Target, DUF86 domain-containing protein: MAQLSAYSEDLYELVAALDDRGVLRSGEREAWEEGIDDADEISELRTTEEALHKAMLNREGVTEVVSKHTAERTQAFV

Starting nanobody, numbered sequentially along the chain: QVQLVESGGGLVQAGGSLRLSCAASGSTSRIILMGWYRQAPGKQRELVAAIFSKGSIIYADSVKGRFTLSRDNAKNTVYLQMNSLKPEDTAVYYCNVLDRRDYWGQGTQVTVSS

Structure prediction before any mutation:
Amino acid sequence: MAQLSAYSEDLYELVAALDDRGVLRSGEREAWEEGIDDADEISELRTTEEALHKAMLNREGVTEVVSKHTAERTQAFV
Amino acid sequence: QVQLVESGGGLVQAGGSLRLSCAASGSTSRIILMGWYRQAPGKQRELVAAIFSKGSIIYADSVKGRFTLSRDNAKNTVYLQMNSLKPEDTAVYYCNVLDRRDYWGQGTQVTVSS
């Protein structure tokens, strides 16, 4: 329960960061948030995160946002 | 546990249309996302279009306005209507279904001749 909520919040933050950087197109933030909210277990969040990375592949700015997000996540949980 | 059946590919002239379908069966109660990716020779697989469980749809920039994704929830089937096709749309198109695992179809070839 706590792990699922923490992971959901982490993915919401990633989606928000992508949106703030201009990576997401109109309507995409809401779509990804819907997918995150619909997940009922860790494995569903994991596959949603993988799908997000695949869908954002080759978009300008995505690597920068993802790298920064991953570094911040590691610091917060180490 | 999810089986995917793809159909609708083929050869078409530039400017033409095709309609792809993908039906999911088996343990389908937790589908979060369904859609299509494509892969041209020598390139990475890329998103074309996807629909989330509550109906939100995302499209690749290169197909927006030309391709339309739709879903028949009663059949767990998605359709990709591909209009104004270009040679650049030539690729193997893969159905993708997301639940606890990432499921892929075997792929269907779409070839757009100039």

All structures and binding changes described here are computed predictions, not measurements.

## Step 1: Leu33Ile

The Leu33Ile variant's affinity is estimated to be higher than that of the starting design. In the binder's CDR1, Leu33 makes no consistent target contact, whereas isoleucine packs against the target's helical Trp32. Branching nearer the backbone may bring its hydrophobic surface within reach of the indole ring. This variant becomes the reference, the design on which further mutations are made.

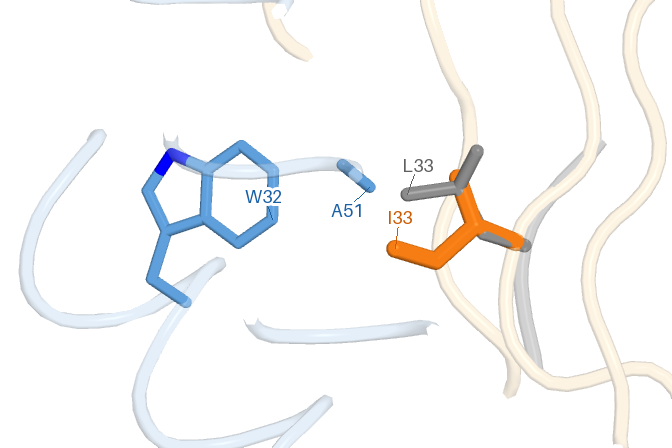
Leu33Ile near target Trp32 and Ala51, with the old side chain gray, the new one orange and target residues blue. The close-ups each come from a single predicted structure, whose polar contacts are dashed; a bond that most other predictions lack is treated as absent in the text.

## Step 2: Ser56Trp and Arg100Lys

Much weaker binding is computed for Ser56Trp with Arg100Lys, and both are discarded. In the reference, CDR2 Ser56 lies against target Ala31 and hydrogen-bonds to Glu34, while CDR3 Arg100 forms salt bridges with target Glu41 and Glu44. The variant cannot be placed reliably. Tryptophan may crowd the helix, or lysine may span the two carboxylates poorly.

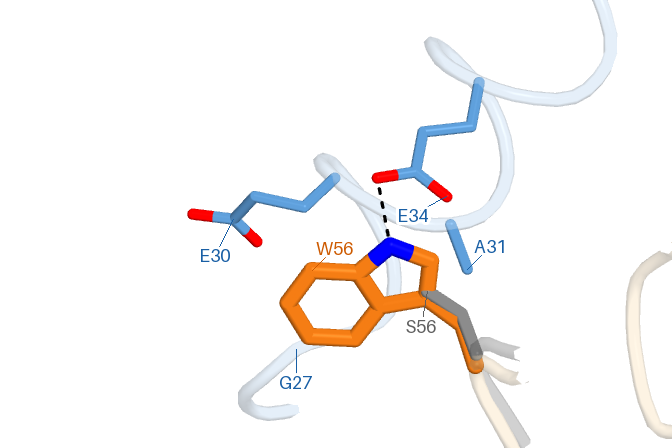
Ser56Trp near target Ala31 and Glu34.

## Step 3: Ile32Lys and Ile58Met

If the binder undergoes Ile32Lys and Ile58Met, the complex is expected to form less readily. CDR1 position 32 trades packing on target Gly35 for contact with Asp38, including a hydrogen bond to its backbone. CDR2 Met58 covers target Glu28 and Trp32 as isoleucine does. The new bond may not repay the lost nonpolar contact, though methionine's flexibility could also cost something. The reference stands.

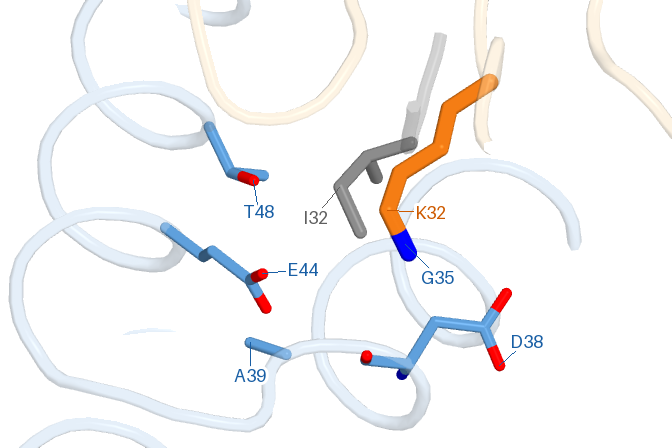
Ile32Lys near target Gly35 and Asp38.

## Step 4: Phe52Ile and Asp102Tyr

Phe52Ile with Asp102Tyr likely binds far worse and is dropped. CDR2 Phe52 covers target Ala31, Trp32, Glu34 and Gly35, a helical patch where the small alanine and glycine leave room for a ring. CDR3 Asp102 pairs with the target's Lys54. The variant has no dependable binding geometry, and losing either the ring or the charge could explain this.

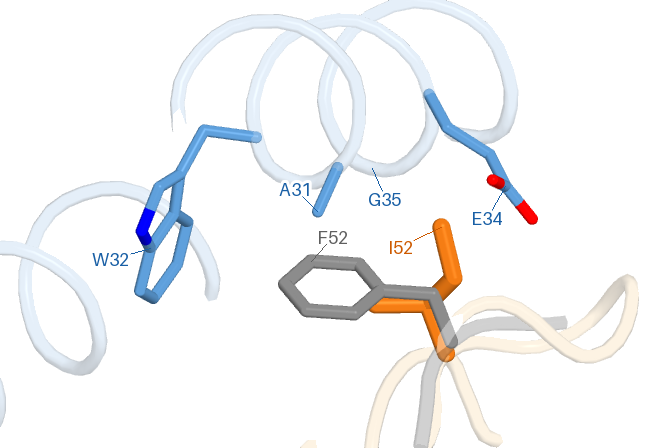
Phe52Ile overlaid on the reference pose, near target Ala31, Trp32, Glu34 and Gly35.

## Step 5: Tyr59Phe

With Tyr59Phe, affinity will probably stay about the same. Both CDR2 rings only graze target Glu28, so the hydroxyl appears dispensable. Elsewhere, binder Arg100 loses its salt bridge with target Glu44 at no evident cost. The reference keeps tyrosine.

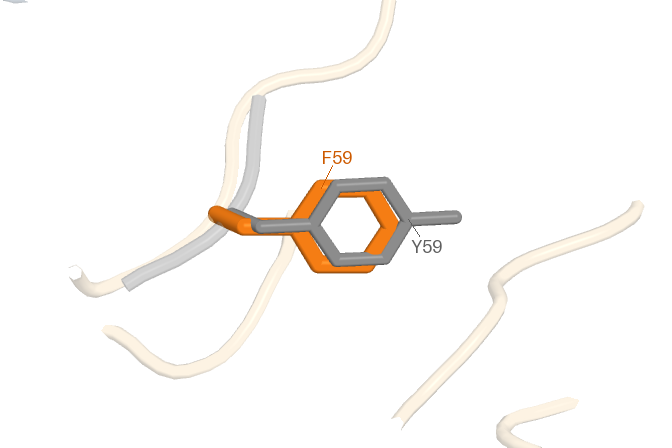
Tyr59Phe, with no target residue close enough to be drawn.

## Step 6: Ser53Gly and Ser56Asn

The affinity of the Ser53Gly and Ser56Asn variant is estimated to be far below the reference's. These CDR2 serines hydrogen-bond to target Asp38 and Glu34, respectively, and their short hydroxyl side chains suit carboxylates close to the loop. Glycine removes one donor and asparagine reshapes the other. No trustworthy pose emerges to separate the effects, and both serines stay.

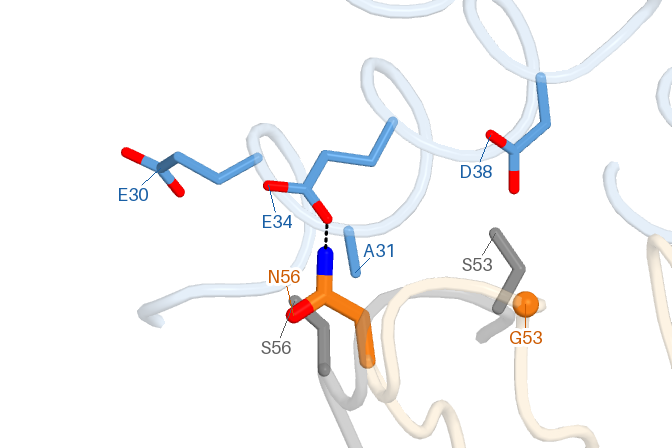
Ser53Gly and Ser56Asn near target Ala31, Glu34 and Asp38.

## Step 7: Phe52Arg

The calculation gives much weaker binding for Phe52Arg, so it is set aside. The variant finds no clear position on the target. Although target Glu34 is nearby, a flexible cation is apparently a poor replacement for a ring lying over Ala31, Trp32 and Gly35.

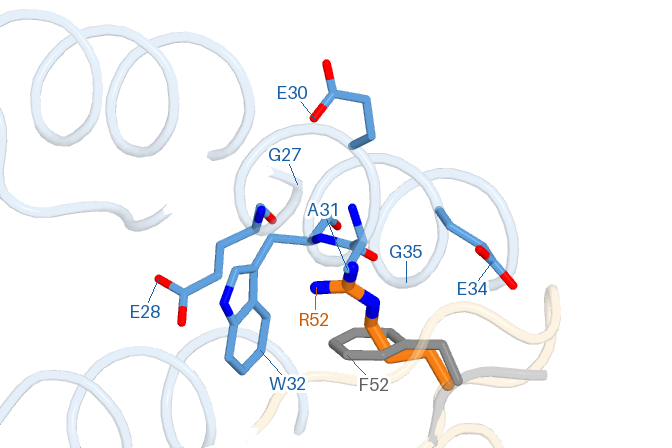
Phe52Arg overlaid on the reference pose, near target Ala31, Trp32, Glu34 and Gly35.

## Step 8: Ser53Gly and Arg100Tyr

With Ser53Gly and Arg100Tyr, the complex is predicted to form far less readily. The binder gives up both the hydroxyl that bonds to target Asp38 and the charge that pairs with Glu41 and Glu44. Its placement becomes uncertain, and either loss could be responsible. Neither mutation is kept.

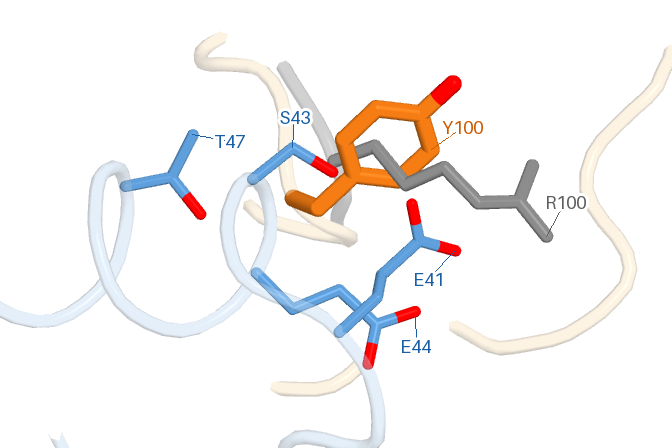
Arg100Tyr overlaid on the reference pose, near target Glu41 and Glu44.

## Step 9: Phe52Glu and Ser53Leu

For Phe52Glu with Ser53Leu, far worse binding is likely. No convincing complex is modelled, and the reference is unchanged. Glutamate would bring a negative charge beside target Glu34 in place of the ring's packing, while leucine cannot donate serine's hydrogen bond to target Asp38.

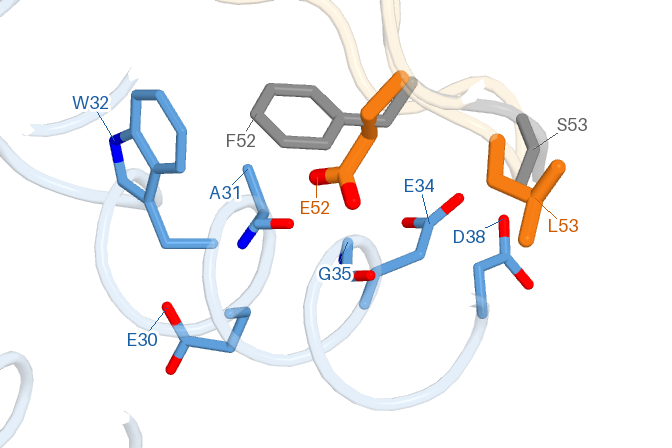
Phe52Glu and Ser53Leu overlaid on the reference pose, near target Trp32, Glu34 and Asp38.

## Step 10: Gly55His and Arg100His

Given Gly55His and Arg100His, affinity will probably fall sharply, so neither is retained. CDR2 Gly55 only brushes target Glu34, but a side chain there might strain the loop. At position 100, histidine is shorter than arginine and mostly neutral, a doubtful partner for target Glu41 and Glu44. The pose is too uncertain to test either explanation.

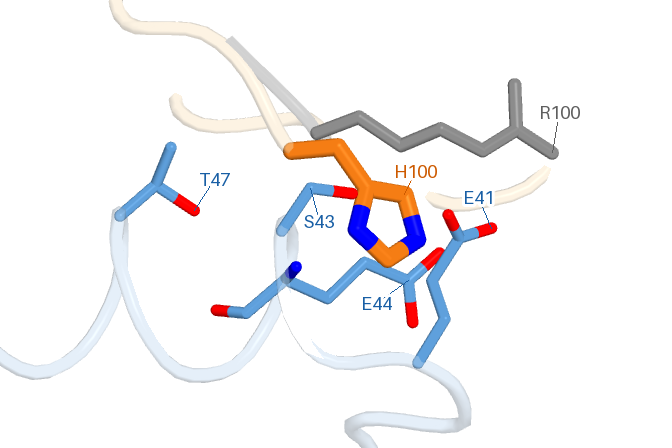
Arg100His overlaid on the reference pose, near target Glu41 and Glu44.

## Step 11: Arg101Leu

The Arg101Leu variant's estimated affinity is far lower than the reference's, and no reliable pose is found. CDR3 Arg101 makes only slight contact with target Thr47, so contacts do not explain the result. It may support the loop or supply useful charge near an acidic target. Arginine stays.

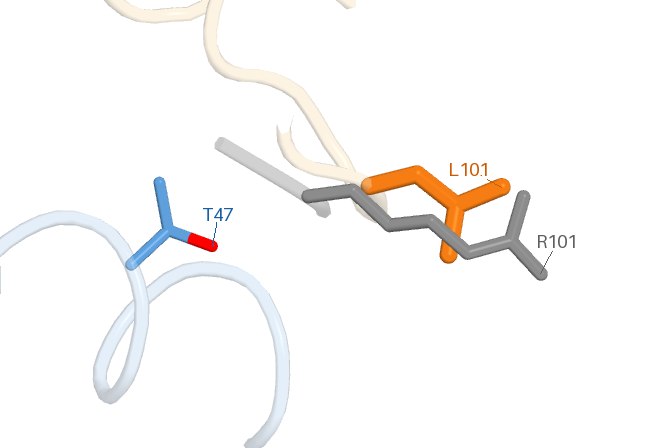
Arg101Leu near target Thr47.

## Step 12: Arg30Lys and Asp99Gln

Tighter binding is computed for Arg30Lys with Asp99Gln. CDR1 Lys30 preserves arginine's salt bridges to target Asp40 and Glu44 and its hydrogen bond to the Asp38 backbone, and adds packing on Asp38 and Glu44. Binder Arg100, meanwhile, loses contact with Glu44.

CDR3 position 99 bonds to target Thr47 through its backbone, an interaction glutamine retains. Removing a negative charge near this acidic surface may help, although the two contributions cannot be separated. The pair enters the reference.

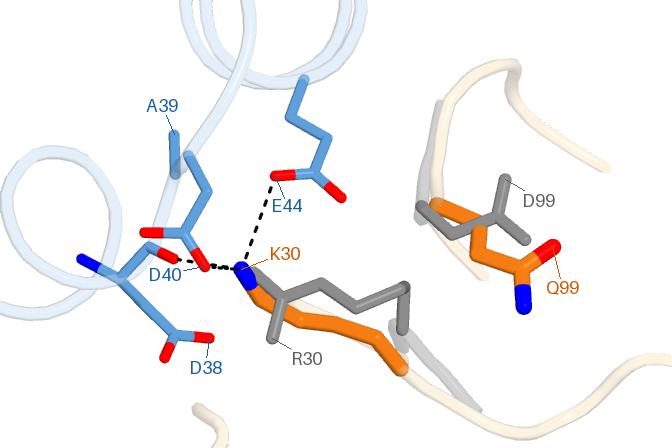
Arg30Lys and Asp99Gln, with target Asp38, Asp40 and Glu44.

## Step 13: Lys30Arg and Leu98Val

If the binder takes on Lys30Arg and Leu98Val, the complex is expected to form more readily. The restored arginine keeps both salt bridges and the backbone hydrogen bond, while its packing moves to target Asp40. In CDR3, Leu98 rests on target Ala51, whereas Val98 rests on Thr47, one helical turn away. Binder Arg100 also regains packing on target Glu44.

The shorter valine may let CDR3 settle better, but it is not tested alone. This variant becomes the reference. Because it outperforms the Step 1 design, which also has Arg30, Val98 and Gln99 appear beneficial as a pair.

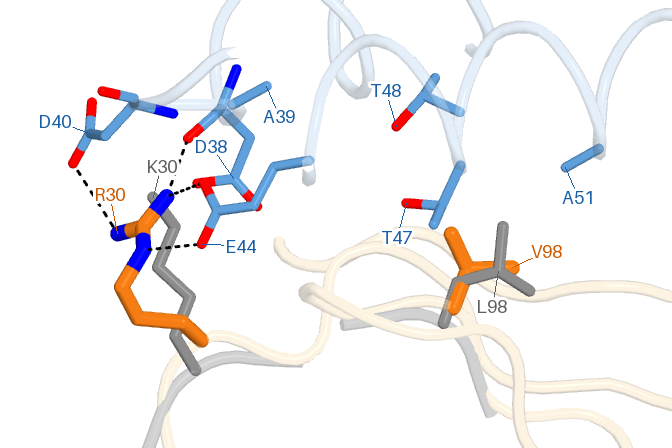
Lys30Arg and Leu98Val near target Asp40, Glu44, Thr47 and Ala51.

## Step 14: Phe52Trp

Phe52Trp likely makes binding far worse and is discarded. Tryptophan still meets target Trp32 and reaches Thr48, but leaves Ala31, Glu34 and Gly35. Binder Ser53 and Gly55 lose their backbone hydrogen bonds to target Glu34, and binder Ile58 loses contact with Trp32. The larger ring seems to displace CDR2, so aromatic character alone is not enough.

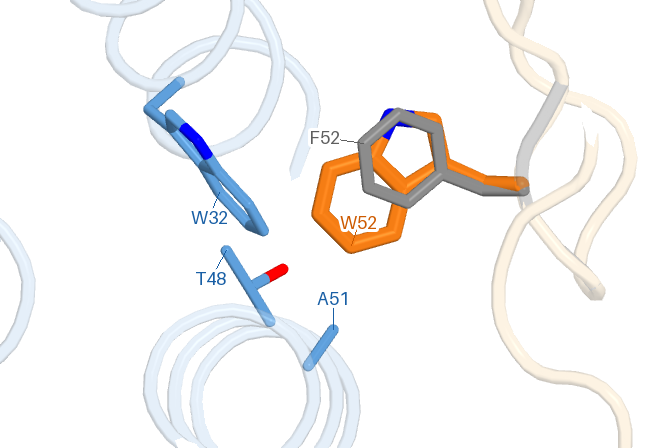
Phe52Trp near target Trp32, Thr48 and Ala51, with the old binder overlaid on the new pose.

## Step 15: Phe52Leu and Ile58Leu

With Phe52Leu and Ile58Leu, affinity will probably decrease greatly. Leu58 preserves the packing on target Glu28 and Trp32, but Leu52 holds only Ala31 of phenylalanine's former patch. The backbones of binder Ser53, Lys54 and Gly55 all lose their bonds to target Glu34. This suggests that the ring helps seat the loop, though Leu58 may share in the loss. The reference stands.

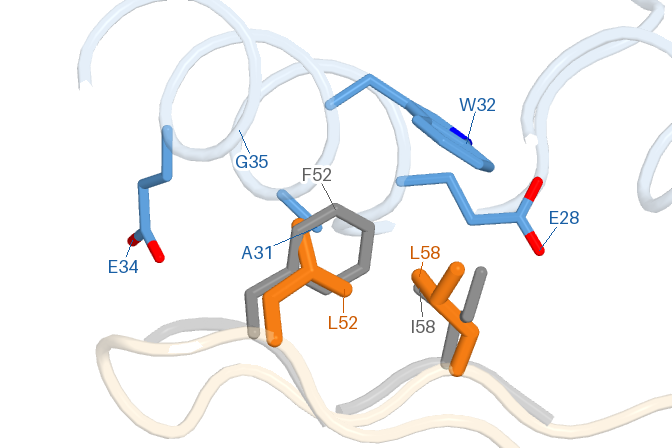
Phe52Leu and Ile58Leu near target Glu28, Ala31, Trp32 and Glu34.

## Step 16: Arg30Ser and Gln99Asp

The Arg30Ser and Gln99Asp variant is estimated to have lower affinity than the reference and is not kept. Ser30 just skims target Glu44, forfeiting the salt bridges and the bond to the Asp38 backbone. Asp99 retains its backbone bond to target Thr47 but restores a negative charge. Both mutations plausibly weaken the attraction to this acidic region, and new packing of binder Ile32 on target Ala39 and Glu44 does not compensate.

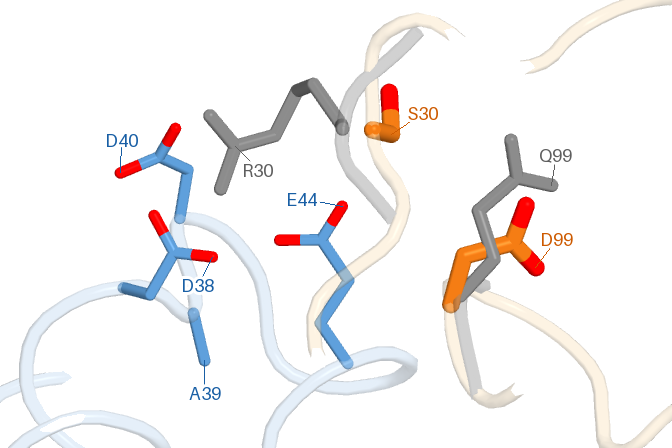
Arg30Ser and Gln99Asp, with target Asp38, Asp40 and Glu44.

## Step 17: Ile33Pro and Phe52Leu

Computed binding is much weaker for Ile33Pro with Phe52Leu, and both are dropped. The original side chains each pack on target Trp32, and without them the binder has no well-defined pose. Proline may distort the CDR1 backbone, while leucine offers less surface than phenylalanine.

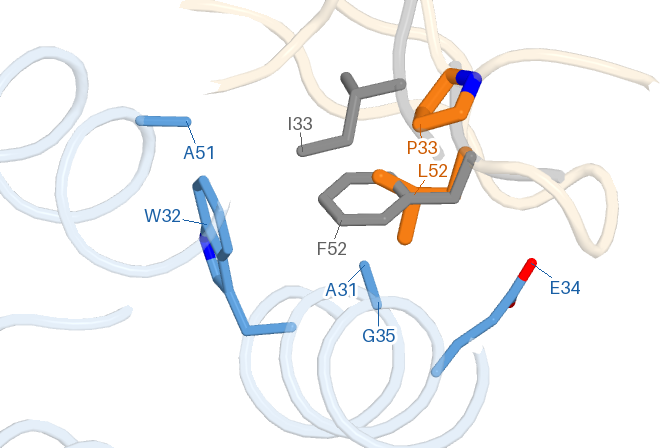
Ile33Pro and Phe52Leu overlaid on the reference pose, near target Ala31, Trp32 and Gly35.

## Step 18: Ile58Tyr

With Ile58Tyr, the complex is predicted to form far less readily, and the variant cannot be positioned with confidence. Isoleucine packs on target Glu28 and Trp32, as methionine and leucine do in earlier variants. A rigid phenol ring may be too bulky here, so the reference keeps Ile58.

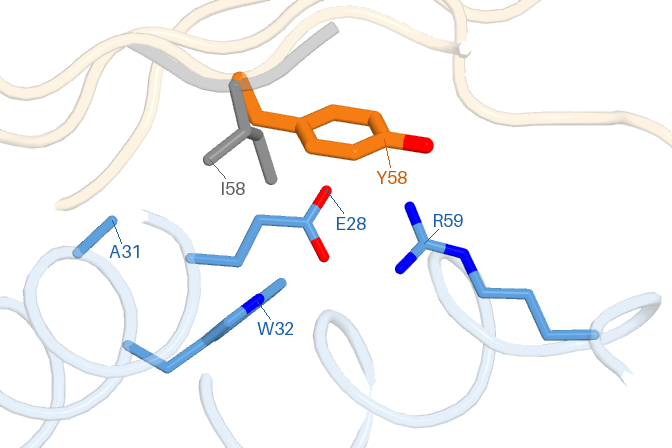
Ile58Tyr overlaid on the reference pose, near target Glu28 and Trp32.

## The resulting design

The best design comes from Step 13 and carries Leu33Ile, Leu98Val and Asp99Gln. It has a confidently modelled interface and is predicted to bind far better than the starting nanobody.

Its sequence: QVQLVESGGGLVQAGGSLRLSCAASGSTSRIIIMGWYRQAPGKQRELVAAIFSKGSIIYADSVKGRFTLSRDNAKNTVYLQMNSLKPEDTAVYYCNVVQRRDYWGQGTQVTVSS

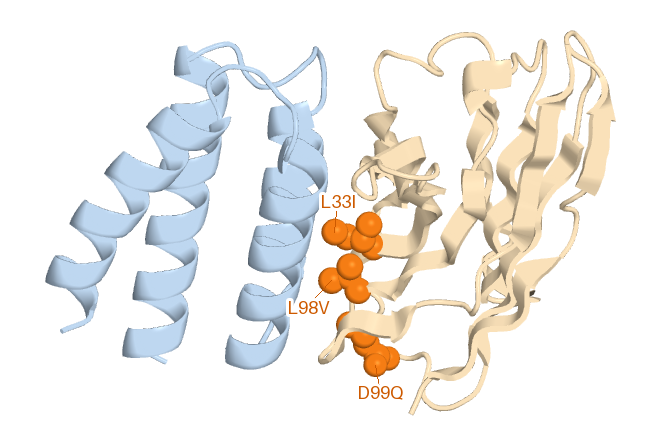
The final complex, with the target pale blue, the binder pale orange and side chains that differ from the start as orange spheres.

## What the target asks of a binder

The predictions favor closely fitted hydrophobic side chains around target Trp32: phenylalanine at binder position 52 and isoleucine at 33 and 58. Beside them, small residues at Ser53, Gly55 and Ser56 accompany CDR2's hydrogen bonds to target Glu34 and Asp38, although none is varied alone.

Toward the target's acidic Asp40, Glu41 and Glu44, the models favor long cations, with arginine or lysine at binder position 30 and arginine at 100. Arg101 is also worth keeping despite its slight contact. Near target Thr47, compact Val98 and neutral Gln99 are preferred together. The binder's Asp61 and Asp102 pair with the target's Arg25 and Lys54, so negative charge has a place where it meets a partner.

The predictions argue against replacing Phe52, even with another aromatic residue, putting tyrosine at 58, or stripping hydrogen-bond donors and positive charge from the loops that face the target's carboxylates.